Substitutions in a minibinder against phosphorylated adapter RNA export protein

The target was the phosphorylated adapter RNA export protein from Chloroflexota.

Target sequence: MRASRAKERQAEEEAKKRAAINERQQRRAFQQAVDELATYLGETGGKPKATIERSVAYLGIEAAQALRQEVEQIEADGGMMTADGTRRRTPGGIYLLLLKQRLNDAGKKAELKQILNG

Starting binder: RRYIRRAIRVLRRILRILRRRRSRRARRYRRAVRRLIRMLEDGDIDDDDIVLDHFRNGKGAPLYDDFQAAYDVAKEAADENPEVKKELEKLQ

This is the structural model for those sequences.
Amino acid sequence: MRASRAKERQAEEEAKKRAAINERQQRRAFQQAVDELATYLGETGGKPKATIERSVAYLGIEAAQALRQEVEQIEADGGMMTADGTRRRTPGGIYLLLLKQRLNDAGKKAELKQILNG
Amino acid sequence: RRYIRRAIRVLRRILRILRRRRSRRARRYRRAVRRLIRMLEDGDIDDDDIVLDHFRNGKGAPLYDDFQAAYDVAKEAADENPEVKKELEKLQ
């Protein structure tokens, strides 16, 4: 009975260590994904970068990267004009448009509002 | 939120000033001002500081390029119409 208890405590300690390592790795992967996306979209800091970060937290890394690939394809196809037709959209502006379309189509307006303005 | 509500009121006054003219250019200006109002009312930007960057500094973050494009057209209206300029300056 005492040897079984000691084995259980050691297994629990190892599980806590693995969980802590996994959590740090996930935070690093998340931050790297946010930093890479923000750089591509032209937003290096401040509140606009925080908007991008919230979008990655909501969508998950894989979906956010897929949305970036859609932006890249639109850019390769010649870009997109702003809604009033006066200017070419930035990659960040295209990303925001696609995010709005996706969340509005999914009925997630409250979540979109939180992403856009915190 | 207070600043955004004030901005909507000022933009509506600008829209009224622009309705006094019947040119193609005035119609373009009115469309831009209506777009600014709609974006603020819809909550596309719901942060006073982000909106203030556009009005005070004349330039906001690239992420909000639809808002920036409409603001630039409204600025053109202000450059040629002293009444519009006077109203727009209230937001700086």

All structures here were computer models, and the effects on binding were predicted from them, not measured.

Round 1. The binder substitutions D65Q and V73F were predicted to impair binding, so the starting design remained the reference, the best so far. In binder helix 4, D65 had formed a salt bridge with target R89 and hydrogen bonds with T90, while V73 had only grazed the target. The variant could not be placed reliably. Losing the negative charge was a plausible cause, though the bulky phenylalanine may have contributed.

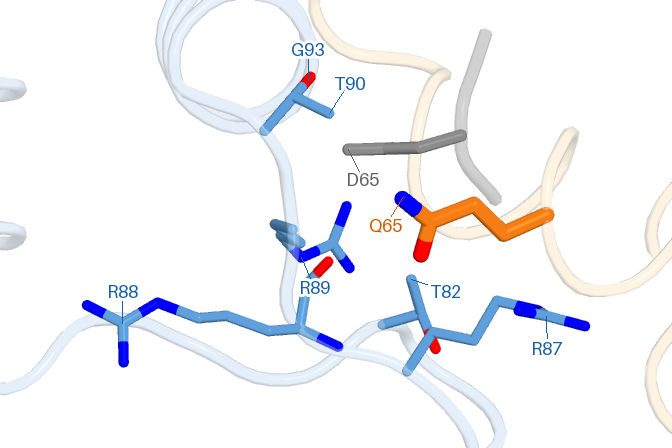
D65Q overlaid on the reference pose near target R89 and T90, with the old side chain gray, the new one orange and target residues blue. Here and below, any dashes link polar atoms that lie close in one sampled model; the description keeps to bonds found in a majority of the models.

Round 2. With D44K and A69I, predicted affinity fell sharply. The binder's loop residue D44 had paired with target K100, and its A69 had rested against target T82 and R87. No dependable binding mode emerged. Lysine presumably set one positive charge against another, and isoleucine may have crowded the space that alanine had occupied.

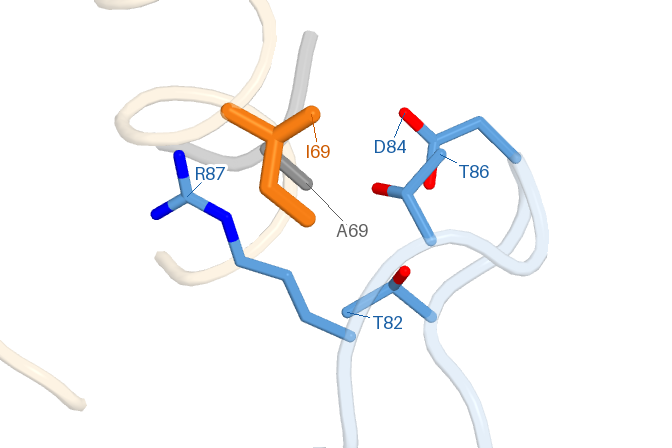
A69I beside target T82, D84, T86 and R87.

Round 3. D44N with D65G came out far behind in the prediction. These substitutions removed the acids that had paired with target K100 and R89, and the binder's position became uncertain. Glycine might also have loosened helix 4 by giving the backbone more freedom.

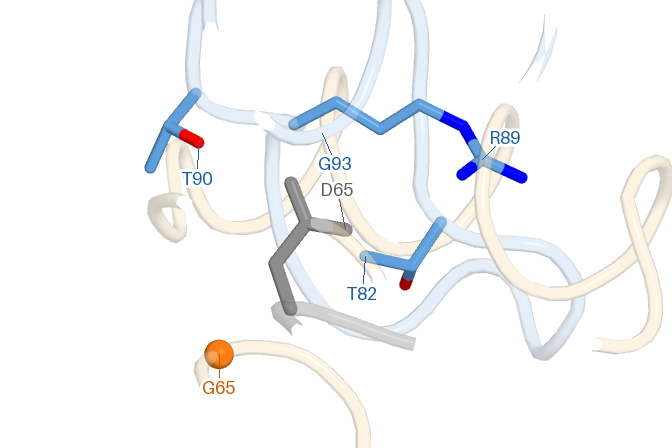
D65G overlaid on the reference pose, near target T82, R89 and T90.

Round 4. The predicted effect of D44N with A69K was strongly negative. With no convincing complex to inspect, the explanation rested on chemistry: asparagine could not keep the salt bridge to target K100, and lysine would have brought a long, positive side chain toward target R87.

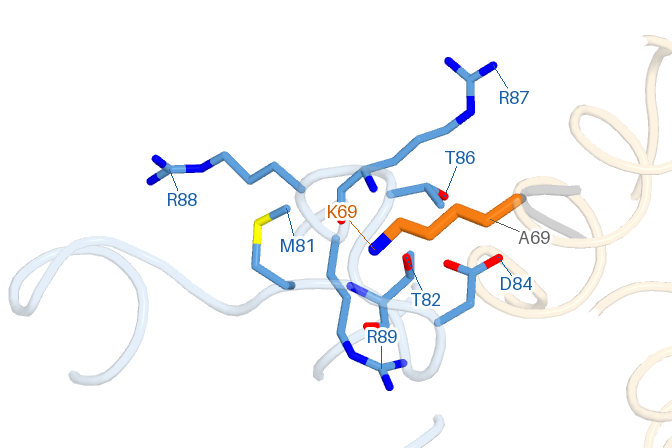
A69K overlaid on the reference pose, near target T82, T86 and R87.

Round 5. A61P and Y64F were predicted to improve binding, and this design became the reference. In the binder loop before helix 4, P61 kept alanine's contact with target P48. F64 still lay against target L96 but gave up tyrosine's contact with P48. Nothing new was touched, so the gain may have come from proline stiffening the loop or from removing a hydroxyl beside a nonpolar surface.

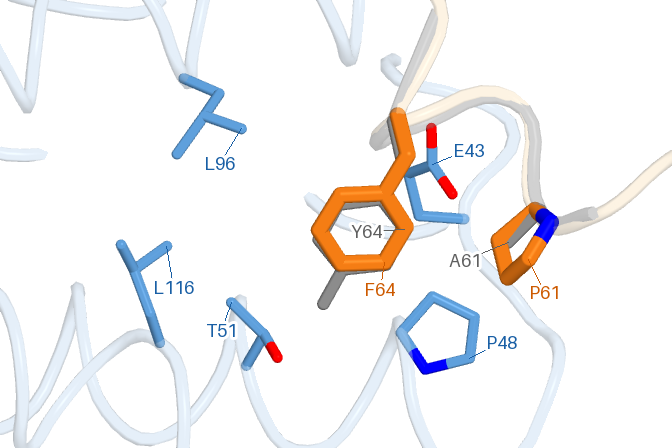
A61P and Y64F near target P48 and L96.

Round 6. R35F and D46S lowered predicted affinity and were dropped. R35, in binder helix 2, had leaned on target A83 and D84, whereas phenylalanine scarcely reached A83. Binder D46 had packed against target N117 and made a backbone hydrogen bond to it, while serine only brushed L116 and N117. Either loss could have mattered.

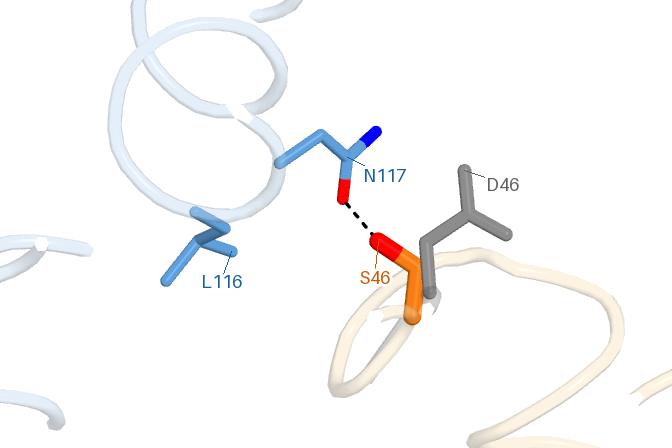
D46S beside target L116 and N117.

Round 7. P62I with D65R was predicted to impair binding severely. Binder P62 had nestled against target E43 and T90, with a backbone hydrogen bond to T90. The variant had no trustworthy placement. Arginine at binder position 65 probably repelled the aspartate's old partner, target R89, and losing proline may have relaxed the loop.

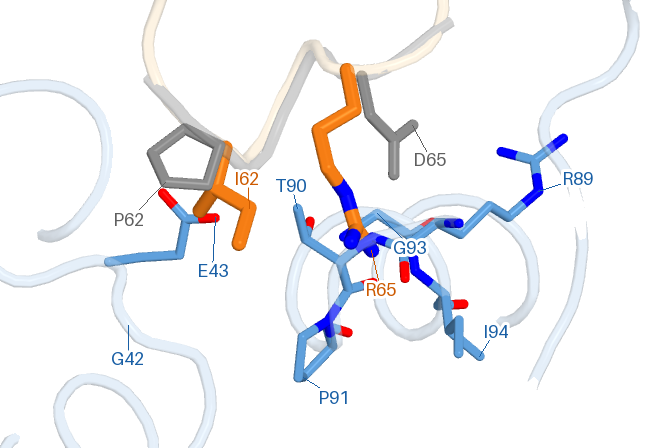
P62I and D65R overlaid on the reference pose, near target E43, R89 and T90.

Round 8. I45V and D46V came out ahead in the prediction, and both entered the reference. Binder I45 had only skimmed target N117, and valine there made no lasting contact. V46 still packed against target N117, without the earlier backbone hydrogen bond. The contacts did not explain the gain, but an acid at position 46 was evidently dispensable.

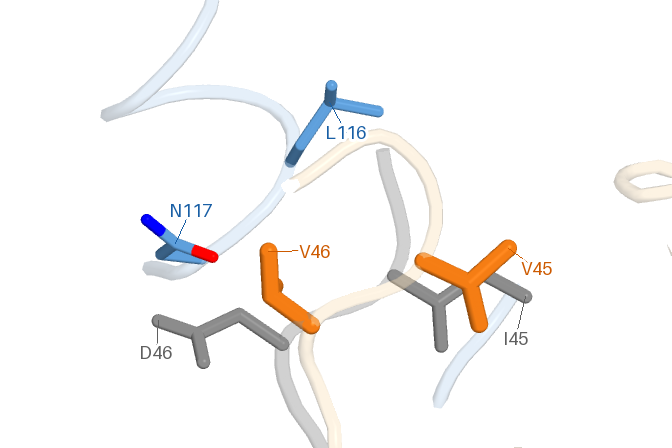
I45V and D46V beside target L116 and N117.

Round 9. Predicted affinity fell steeply with P62W, L63G and A69S. Binder L63 had sat among target E43, P48, T51, G92 and L96, and glycine left no side chain to fill that space. Tryptophan added bulk next door, while serine put a hydroxyl where alanine had met target T82 and R87. The complex was too uncertain to interpret, and the three effects could not be separated.

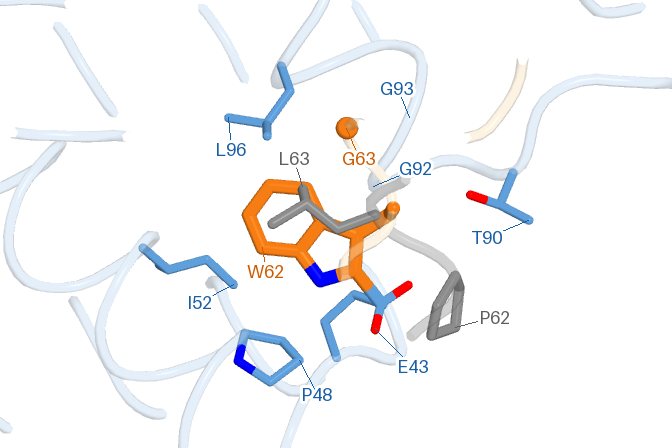
P62W and L63G among target E43, P48, T90 and L96.

Round 10. D65E and Q68W had a large negative predicted effect. Binder D65 had engaged target R89 and the backbone of T90, while Q68 had lacked a regular partner. No reliable arrangement was found. Glutamate preserved the charge, so its extra length may have spoiled the fit, unless the large tryptophan was responsible.

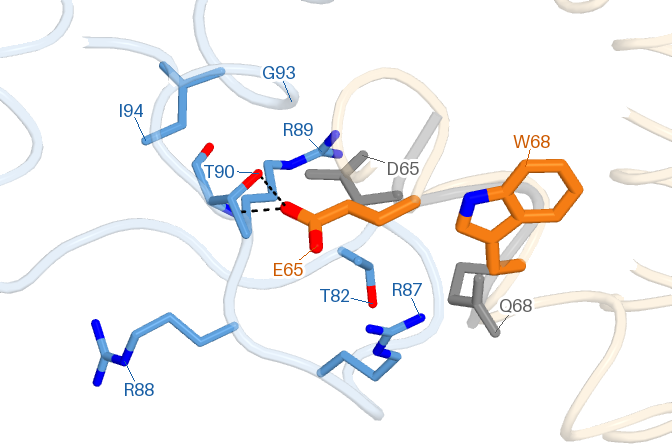
D65E and Q68W near target T82, R87, R89 and T90.

Round 11. L63R, A69N and D72Y together finished far behind the reference in the prediction. Arginine would have carried a charge into the largely nonpolar site by target P48 and L96. In binder helix 4, tyrosine removed D72's salt bridge to target R87, and asparagine enlarged another residue facing that arginine. These remained inferences, because the variant could not be positioned with confidence.

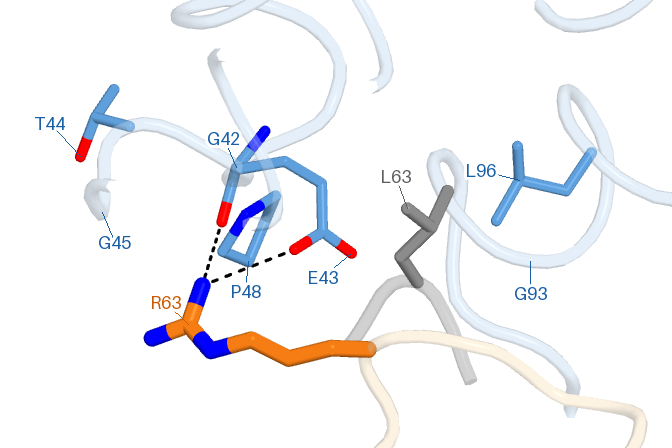
L63R among target E43, P48 and L96.

Round 12. P62M alone was predicted to impair binding greatly. Methionine retained the packing and backbone hydrogen bond at target T90, but traded packing on E43 for a backbone hydrogen bond. Nearby, binder D65 gained a hydrogen bond to target T90 and lost its packing against T82 and G93. Proline itself therefore mattered, perhaps because its ring shaped the loop in a way that extra hydrogen bonds could not replace.

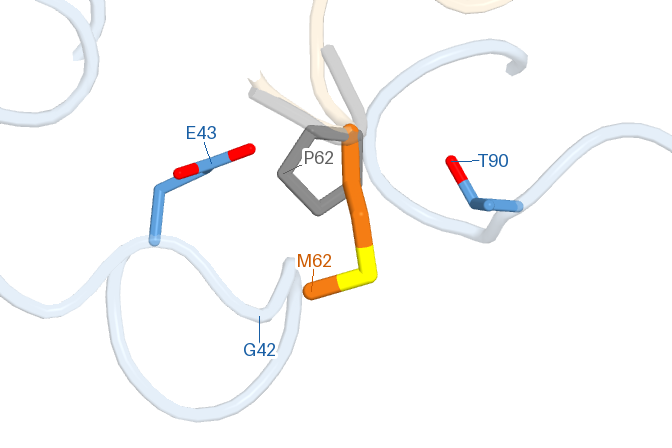
P62M beside target G42, E43 and T90.

Round 13. With G43P and V46I, the predicted effect was strongly negative. Binder G43 had lightly touched target L116, and proline made only glancing contact with K113 and N117. Isoleucine lost most of valine's hold on target N117. Elsewhere, binder D47 and I50 stopped packing against target K47, as did binder L63 against target P48, suggesting that a reshaped loop had disturbed the wider interface.

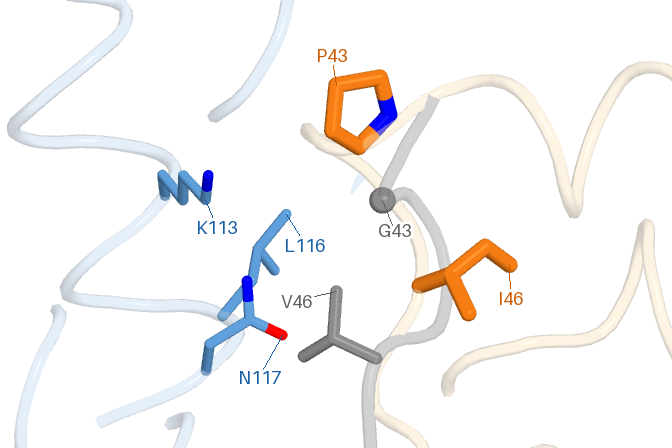
G43P and V46I near target K113, L116 and N117.

Round 14. D49W and D66V sent predicted affinity far down. D49, in binder helix 3, had formed a salt bridge with target K47. Binder D66 had paired with target R89 and hydrogen-bonded to the backbone of A83. Neither hydrophobic replacement could offer a countercharge, which may explain why no credible complex appeared.

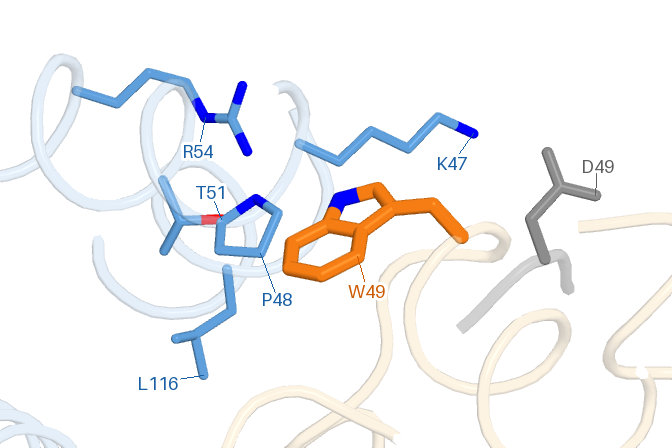
D49W near target K47, P48, T51 and R54.

Round 15. L63M raised predicted affinity and was carried into the reference. Methionine kept leucine's backbone hydrogen bond to target E43 and its packing with E43, P48, T51, G92 and L96. Binder V46 gained contact with target L116, while binder D65 lost contact with target G93. Since its own partners were unchanged, the flexible, unbranched side chain may simply have fitted the site more comfortably.

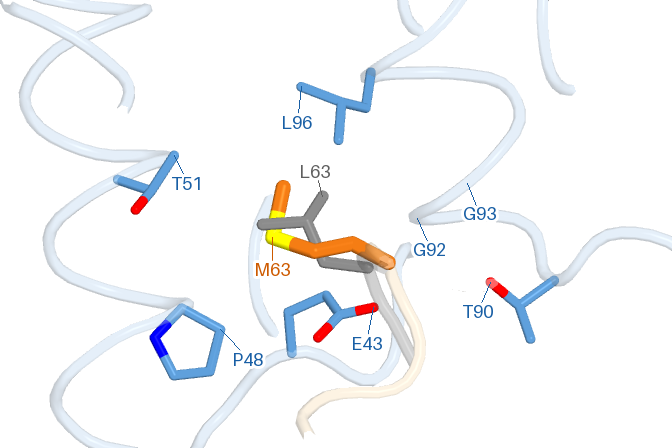
L63M among target E43, P48, T51, G92 and L96.

Round 16. M63F with D72E came out far behind in the prediction. The variant's placement was unresolved. A rigid aromatic ring may have been too broad for methionine's site by target P48 and L96, or the longer glutamate may have shifted the salt bridge to target R87.

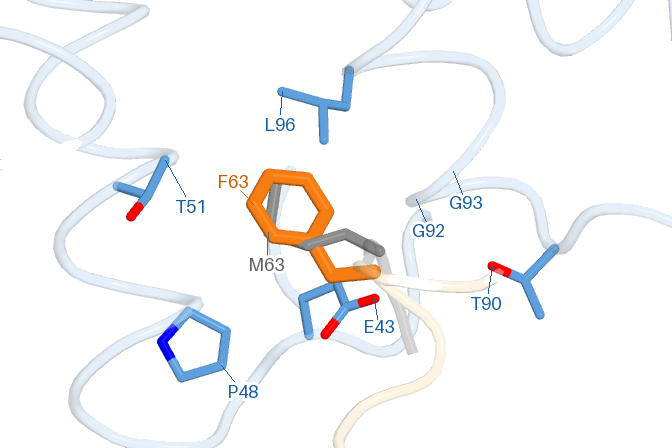
M63F among target E43, P48, T51 and L96.

Round 17. D44T, V46S and A69S had a positive predicted effect and gave the new reference. Binder T44 replaced the salt bridge to target K100 with a hydrogen bond and packing. S46 exchanged packing on target L116 and N117 for a hydrogen bond to N117. Where alanine had packed only against target R87, S69 also met T82 and hydrogen-bonded to T82 and T86. Binder R35 gained packing on target A83 and a salt bridge to D84, and binder D65 a hydrogen bond to target T90. No single substitution could take the credit, and both serines had appeared earlier in losing combinations.

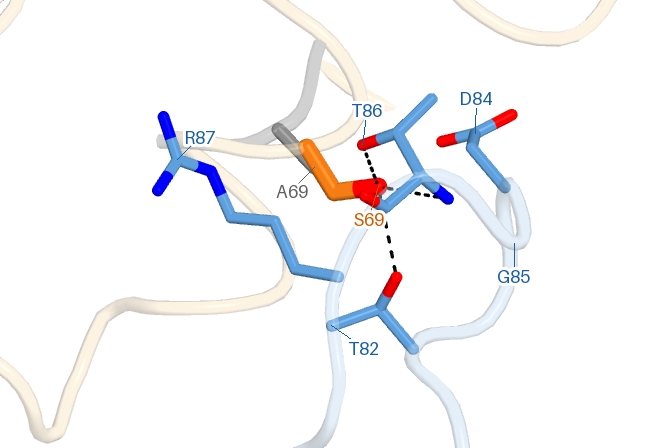
A69S beside target T82, T86 and R87.

The design from round 17 was the best overall, with predicted binding far better than at the start. It carried D44T, I45V, D46S, A61P, L63M, Y64F and A69S, and its interface was modelled with confidence.

Final binder: RRYIRRAIRVLRRILRILRRRRSRRARRYRRAVRRLIRMLEDGTVSDDDIVLDHFRNGKGPPMFDDFQSAYDVAKEAADENPEVKKELEKLQ

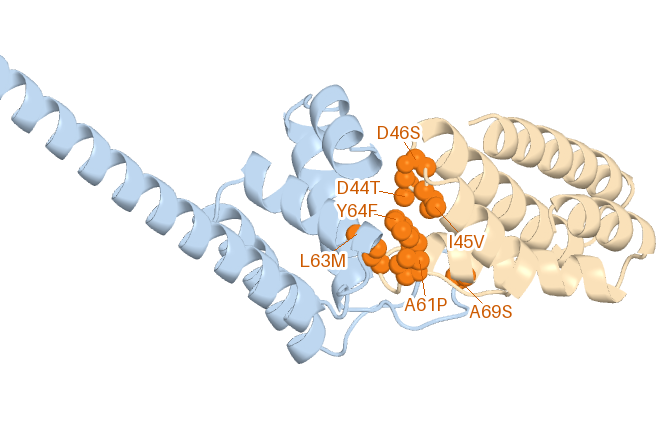
The final complex, with the target pale blue, the binder pale orange and side chains that differ from the start as orange spheres.

Against this target, the predictions favored a compact, nonpolar binder loop at positions 61 to 64. The clearest evidence came from single substitutions: proline beat methionine at 62, against target E43 and T90, and methionine beat leucine at 63, among target P48, T51 and L96. Binder P61 and F64 were favored as a pair.

Around that loop, the favored designs kept acids opposite the target's basic residues: binder D47 and D49 at target K47, D65 and D66 at target R89, and D72 at target R87. Binder R35 supplied the reverse pairing with target D84. Small hydroxyl-bearing side chains at binder positions 44, 46 and 69 were favored together, reaching target K100, N117 and the T82 to R87 loop, respectively.

The predictions argued against positive charges at binder positions 44, 63, 65 and 69, glycine or an aromatic ring at 63, large side chains at 69, proline at 43, and replacing P62 or the acids facing target K47, R87 and R89. Apart from the warning about P62, these came from combined substitutions and were less certain for any one residue.